Side chains at the interface of a minibinder and a WXG100 protein

The target is a WXG100 family type VII secretion target from Brachybacterium: MKKGMNPEAVDQMATQITDAADQANEAYQRVLARVQEFDWTGEDRDRYVSEFESTVGQAVQQLVQQAQDLSERASKNASEQRDASA

The starting design is a minibinder of 86 residues: SEKEMRKFQEYVQFAKELKDAGDDAKALIKIARKLAKKLPQYKKRVDKVADNDDLSDDQKAVKLEFIIAEIIVQGLIDVLKKLAAK

The site is a long, mostly helical surface. At one end lie the target's loop residues Phe38 and Trp40, beside Val35, Tyr48 and Phe52. A nonpolar strip continues through Val56, Val60 and Leu63 toward Ile17 and Leu70, bordered by charged residues such as Glu26, Arg30 and Arg34. The binder lays helix 4 along this surface, with helix 1 alongside. All structures and binding outcomes here are computed; none is measured. Each step makes one mutation in the parent, meaning the best design so far.

1. F66M likely favors complex formation, and by a large margin. On binder helix 4, Phe66 rests against the target's Tyr48, Glu51, Phe52 and Val56. Methionine keeps Tyr48 and Phe52 but trades the others for Val35 and Trp40, which suggests that a flexible nonpolar chain fits this aromatic cluster better than a rigid ring. Among other shifts, binder Lys63 gains a hydrogen bond to target Tyr48, while binder Ala84 loses its backbone hydrogen bond to target Arg73. This variant becomes the parent.

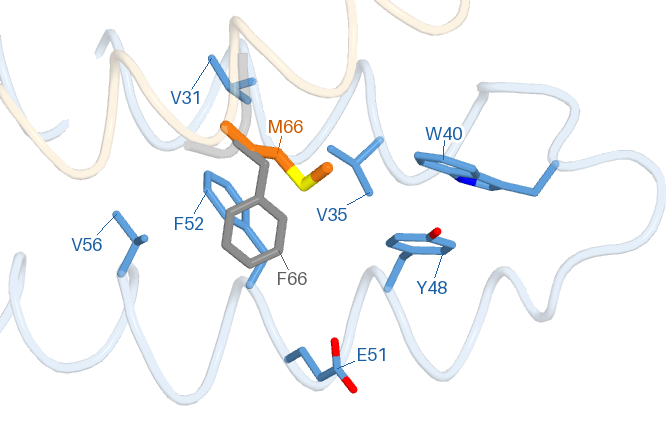
F66M, with the old side chain in gray, the new one in orange, and target residues including Val35, Trp40, Tyr48 and Phe52 in blue. In every panel, a dashed line is a polar contact in that particular model; some don't hold up in repeat predictions, and the text doesn't count them.

2. Predicted binding to the target after F8L: improved, tentatively. Both side chains at this helix 1 position touch the target's Ile17 and Ala20. With leucine, binder Leu80 also reaches Ile17, and binder Ala84 regains its hydrogen bond to target Arg73. The smaller side chain may let this end of the binder settle more closely. F8L is carried forward with F66M.

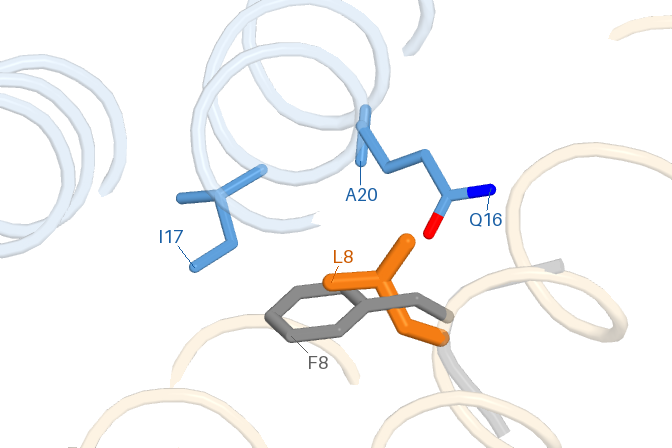
F8L beside target Gln16, Ile17 and Ala20.

3. Set against the parent, the L76W variant is predicted to bind far worse. Leu76, on binder helix 4, lies between the target's Ala20 and Leu63. Tryptophan keeps Leu63 but moves from Ala20 to Gln23 and Ala24, and neighboring binder Ile77 loses target Gln62. The indole is probably too bulky for the space between these helices. Leu76 stays.

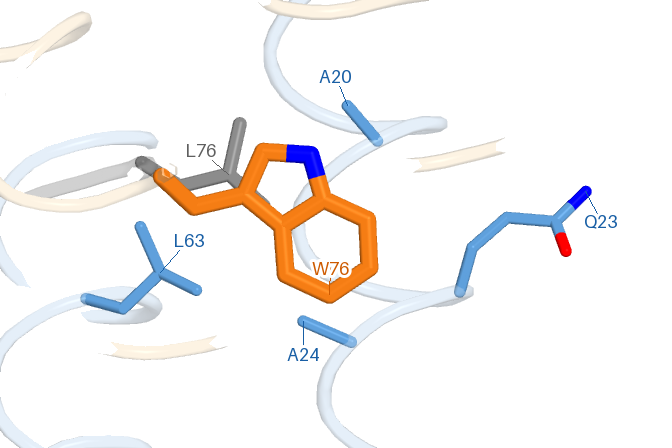
L76W among target Ala20, Gln23, Ala24 and Leu63.

4. The L18F form of the binder is expected to grip the target about as tightly as the parent. Leu18, on helix 1, only grazes the target's Ala27 and Val31, whereas phenylalanine sits against both. Binder Asp23 gains a salt bridge to target Arg34, and binder Lys19 loses contact with target Arg30. The added contact brings no clear benefit, and the mutation is not kept.

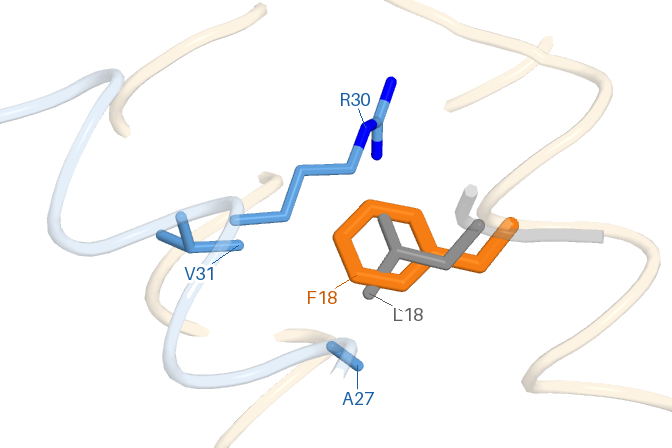
L18F near target Ala27, Arg30 and Val31.

5. Given I77M, modelled binding stays level. Ile77, on binder helix 4, meets the target's Ala59, Gln62 and Leu63. Methionine gives up Ala59, and the hydrogen bond from binder Ala84 to target Arg73 disappears. A nonpolar chain that still covers Gln62 and Leu63 seems an adequate substitute, but the parent keeps isoleucine.

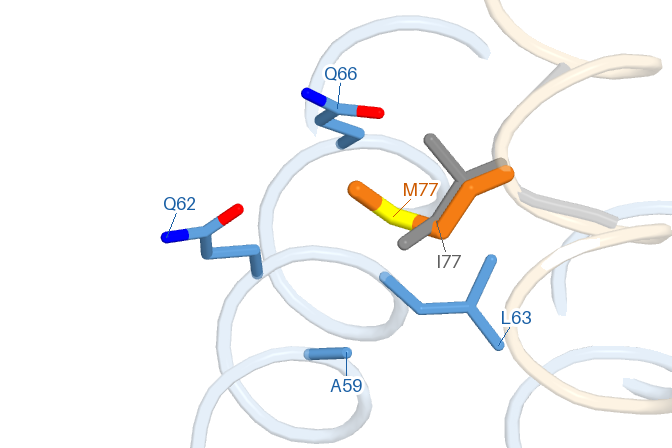
I77M with target Ala59, Gln62, Leu63 and Gln66.

6. As for D58N, this variant is predicted to bind much like the parent. At this helix 4 position, aspartate and asparagine both lean on Phe38 in the target's loop. They are similar in shape and neither forms a salt bridge to the target, so the charge appears to matter little. Asp58 remains.

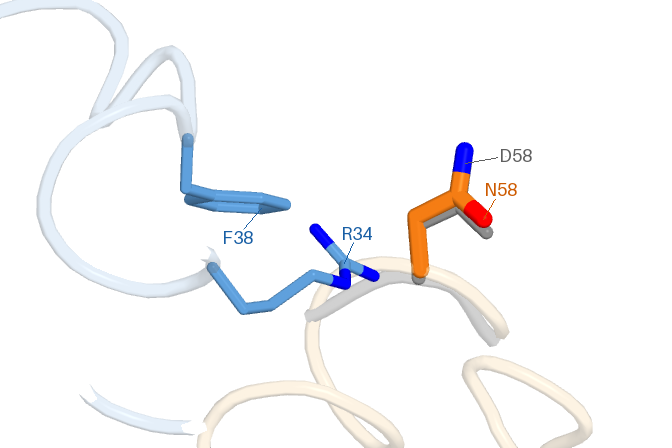
D58N beside target Arg34 and Phe38.

7. E70F likely leaves complex formation unaffected. Glu70, on binder helix 4, touches the target's Val56, and phenylalanine finds no further partner; elsewhere, binder Leu18 gains contact with target Val31. A nonpolar ring might seem the better match for valine, but this position may be too peripheral to reward it. The parent is unchanged.

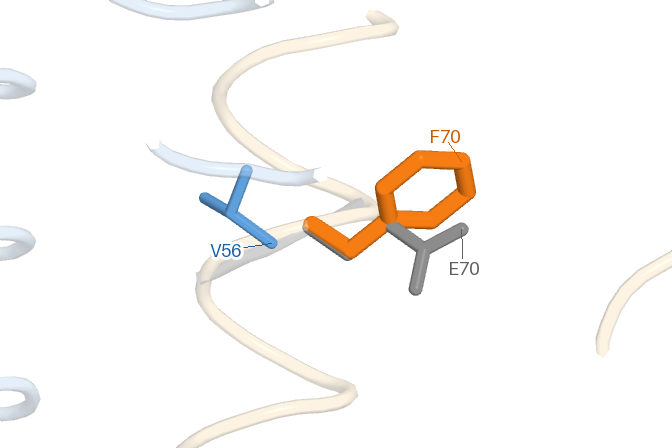
E70F next to target Val56.

8. Computed binding after A15V: unchanged, tentatively. Ala15, on binder helix 1, scarcely reaches the target's Gln23 and Ala27. Valine makes fuller contact with Gln23, but binder Lys19 loses its salt bridge to target Glu26, and binder Leu76 parts from target Ala20. The gain and losses may cancel. Alanine is retained.

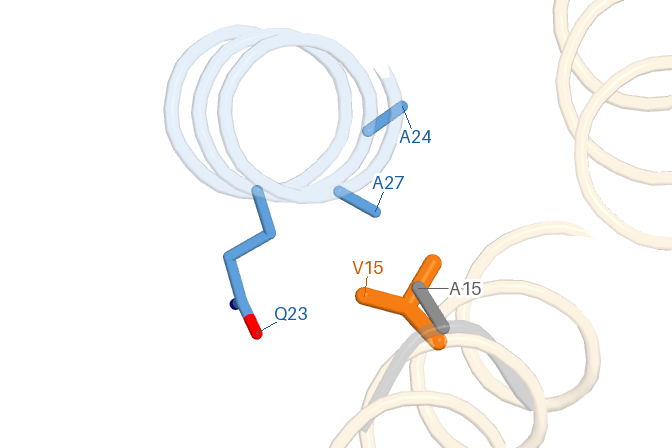
A15V facing target Gln23, Ala24 and Ala27.

9. Compared with the parent, the L8Y variant has worse predicted binding. Tyrosine keeps leucine's contacts with the target's Ile17 and Ala20 and adds a hydrogen bond to the Ile17 backbone. However, binder Leu76 loses Ala20, and binder Leu80 trades target Ile17 and Leu63 for Leu70. As with the original phenylalanine, a ring at position 8 seems to disturb the fit of helix 4, at a cost the hydrogen bond does not repay. Leu8 stays.

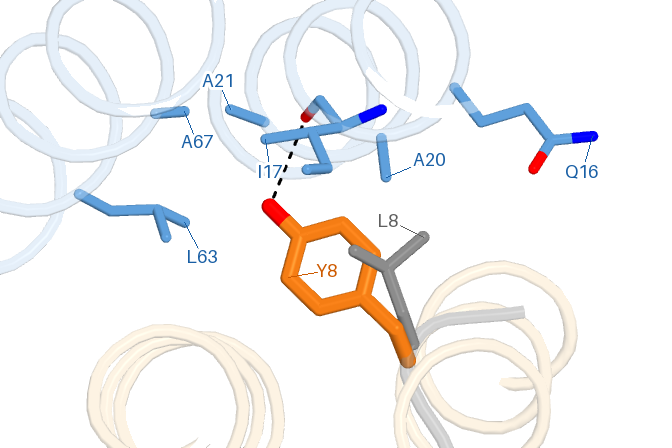
L8Y with target residues including Ile17, Ala20 and Leu63.

10. The L80N form is modelled to hold the target about as firmly as the parent. Leu80, late in binder helix 4, contacts the target's Ile17, Leu63, Gln66 and Ala67. Asparagine touches only Gln66 and Leu70, and binder Leu83 loses its own contact with Leu70. Giving up so much nonpolar contact would usually carry a cost, so the contacts do not explain this result. It also cautions against attributing the effects at position 8 to Leu80 alone. The mutation is set aside.

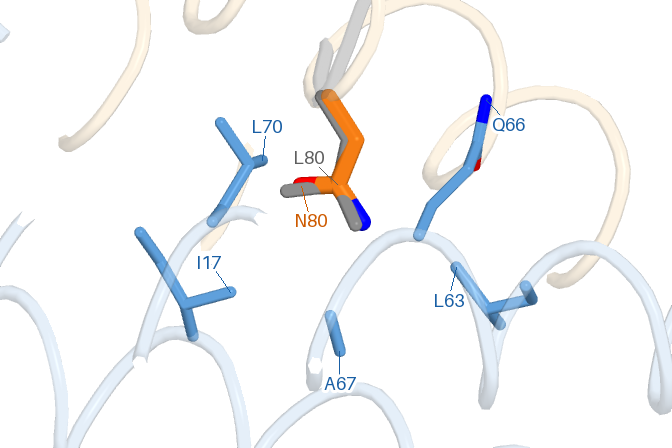
L80N among target Ile17, Leu63, Gln66, Ala67 and Leu70.

11. With E70W, predicted binding holds steady. Tryptophan keeps glutamate's contact with the target's Val56 and extends to Thr55. Since glutamate, phenylalanine and tryptophan all fare alike, binder position 70 appears to care little about added bulk or lost charge. Glu70 remains.

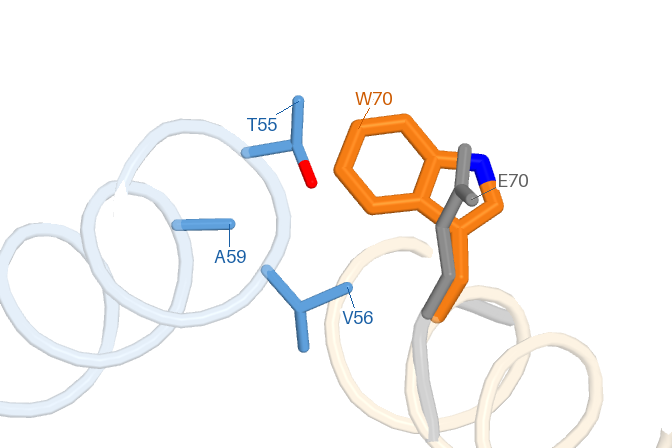
E70W near target Thr55, Val56 and Ala59.

12. Regarding D23M, the binder is expected to bind about as well as the parent. Asp23 sits in a binder loop and just brushes the target's Arg34. Methionine lies against both Arg34 and Phe38. Contact made by a flexible side chain at the rim of the site may simply be worth little. It is not carried forward.

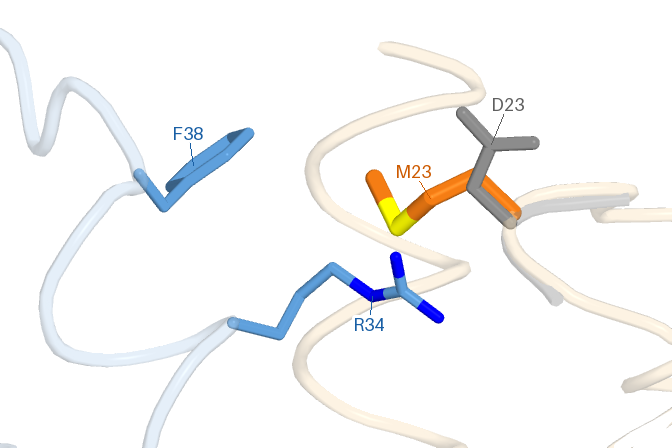
D23M beside target Arg34 and Phe38.

13. V62L likely disfavors complex formation. Val62, on binder helix 4, nestles among the target's Arg34, Val35, Phe38 and Trp40. Leucine has the same partners, and binder Val73 even gains target Leu63, so the contacts alone do not account for the decline. One possibility is that compact valine already fills the hollow and the longer leucine crowds it. Valine is kept.

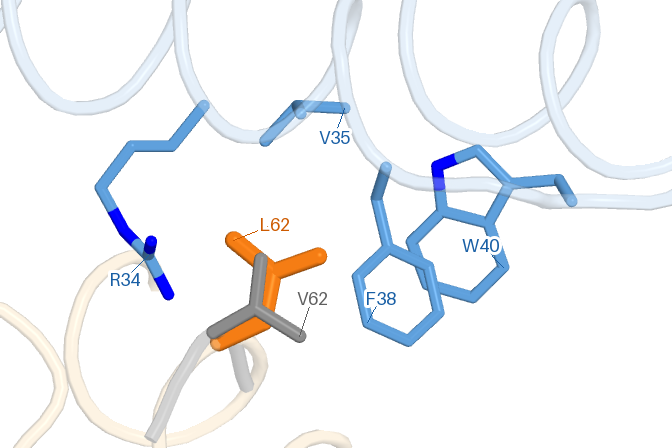
V62L among target Arg34, Val35, Phe38 and Trp40.

14. Modelled binding after I77K: tentatively unchanged. Lysine preserves isoleucine's contacts with the target's Ala59, Gln62 and Leu63, and adds a hydrogen bond to Gln62 and a backbone hydrogen bond with Gln66. Its hydrocarbon stem probably stands in for isoleucine, while hydrogen bonds near solvent often gain little because water competes for them. The parent retains Ile77.

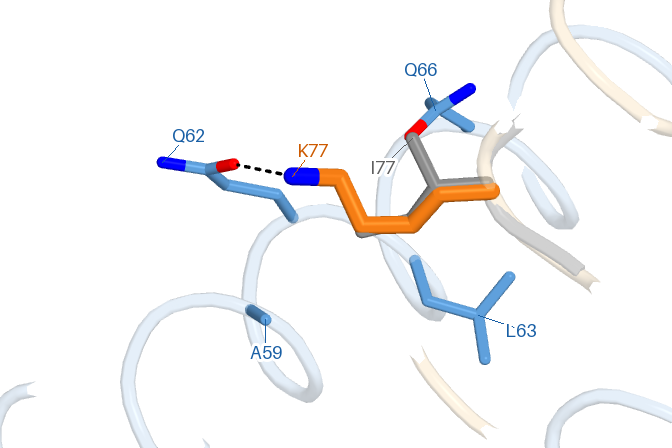
I77K alongside target Ala59, Gln62, Leu63 and Gln66.

15. Weighed against the parent, the L8V variant has roughly equivalent predicted binding. Leucine sits against the target's Ile17 and Ala20, whereas the shorter valine only skims Gln16 and Ala20. Taken with phenylalanine and tyrosine, this suggests that avoiding a ring at binder position 8 matters more than making close contact there. Leucine stays.

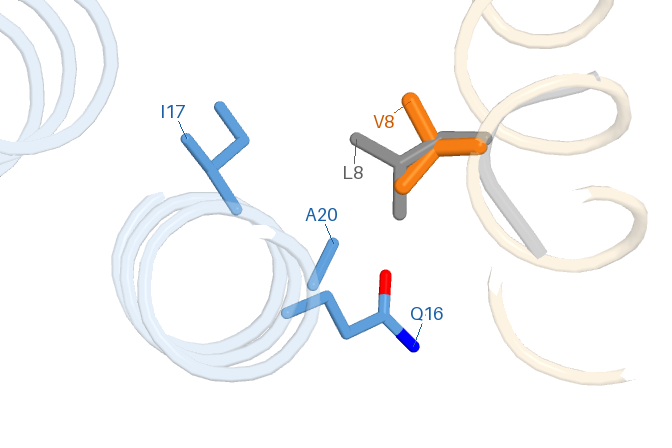
L8V near target Gln16, Ile17 and Ala20.

16. The A69Y form is predicted to grip the target far less tightly. Ala69, in the middle of binder helix 4, touches the target's Phe52. Tyrosine instead reaches Ala24, Ala27, Tyr28, Val56 and Val60, and hydrogen bonds to the Ala24 backbone. Around it, binder Val62 loses target Val35, and binder Glu65 loses target Val31. Binder Lys19 gives up its salt bridge to target Glu26 and comes close to the like charge of Arg30. The ring probably acts as a wedge where only a small side chain fits. Ala69 is retained.

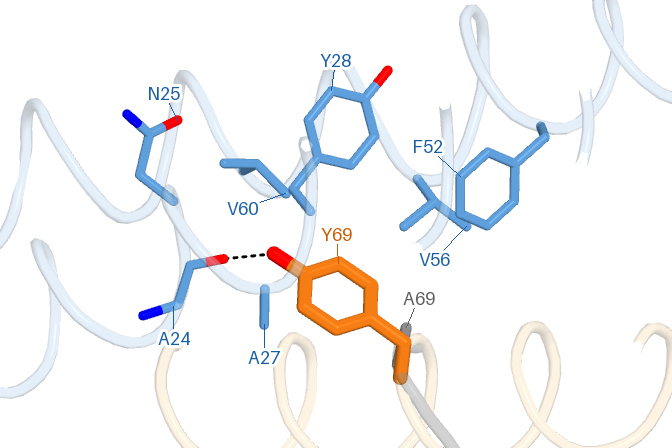
A69Y with target residues including Ala24, Tyr28, Phe52, Val56 and Val60.

17. Given K19E, computed binding stays level. Lys19, on binder helix 1, forms a salt bridge with the target's Glu26, hydrogen bonds to Gln23, and touches Ala27 and Arg30. Glutamate pairs with Arg30 instead. Binder Asp23 also gains a salt bridge to target Arg34, while binder Ile77 loses target Gln62. Because the target offers both charges here, one pairing can apparently replace another. Lys19 remains.

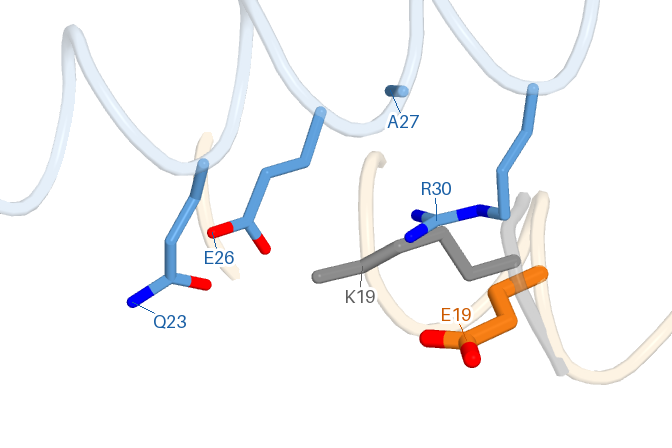
K19E facing target Gln23, Glu26, Ala27 and Arg30.

18. As for M66K, this variant is predicted to bind far more loosely. Binder Met66 contacts the target's Val35, Trp40, Tyr48 and Phe52, and lysine keeps only Val35 and Phe52. Although similarly long and flexible, lysine ends in a charge, which is probably costly to bury in this nonpolar cluster. Methionine is kept.

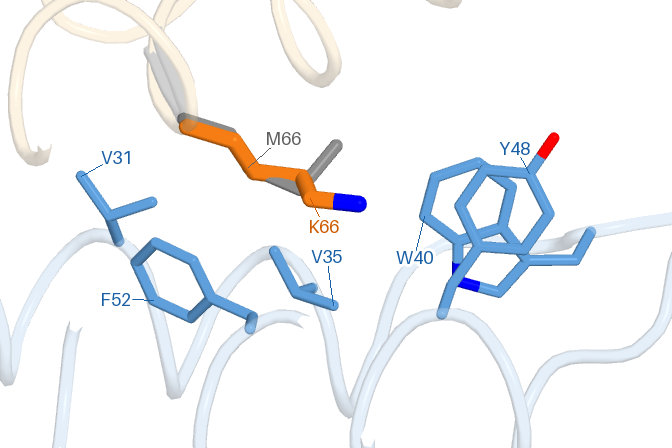
M66K among target Val31, Val35, Trp40, Tyr48 and Phe52.

The best design overall carries F66M and F8L. Its interface is modelled with confidence, and it is predicted to bind far better than the start. Its sequence is: SEKEMRKLQEYVQFAKELKDAGDDAKALIKIARKLAKKLPQYKKRVDKVADNDDLSDDQKAVKLEMIIAEIIVQGLIDVLKKLAAK

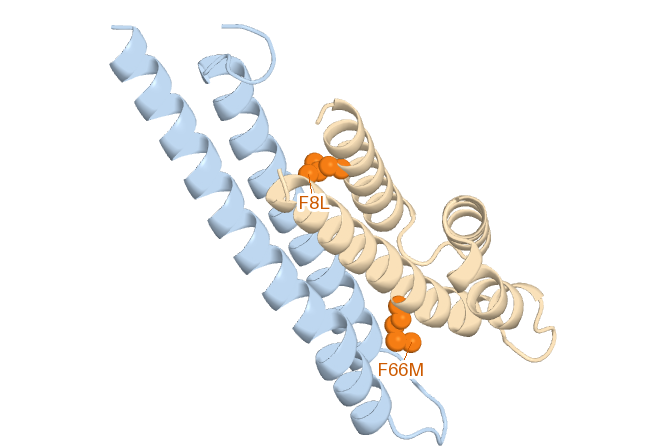
The whole final complex, with the target in pale blue, the binder in pale orange, and the binder's changed side chains, Met66 and Leu8, as orange spheres.

The predictions favor a binder that lays a closely fitted, largely nonpolar face of helix 4 along this target. Binder position 66 does best with flexible, uncharged methionine against the target's Val35, Trp40, Tyr48 and Phe52. Along the same face, they favor compact valine at 62, small alanine at 69 and leucine at 76. On helix 1, position 8 prefers an aliphatic side chain, leucine or valine, near target Ala20.

Binder positions 15, 18, 19, 23, 58, 70, 77 and 80 tolerate the substitutions tried, without predicted gain. The changes to avoid are lysine or phenylalanine at 66, aromatic rings at 8, 69 and 76, and the longer leucine at 62. On this surface, the predictions reward side chains that fit the available space more than those that merely add contacts or hydrogen bonds.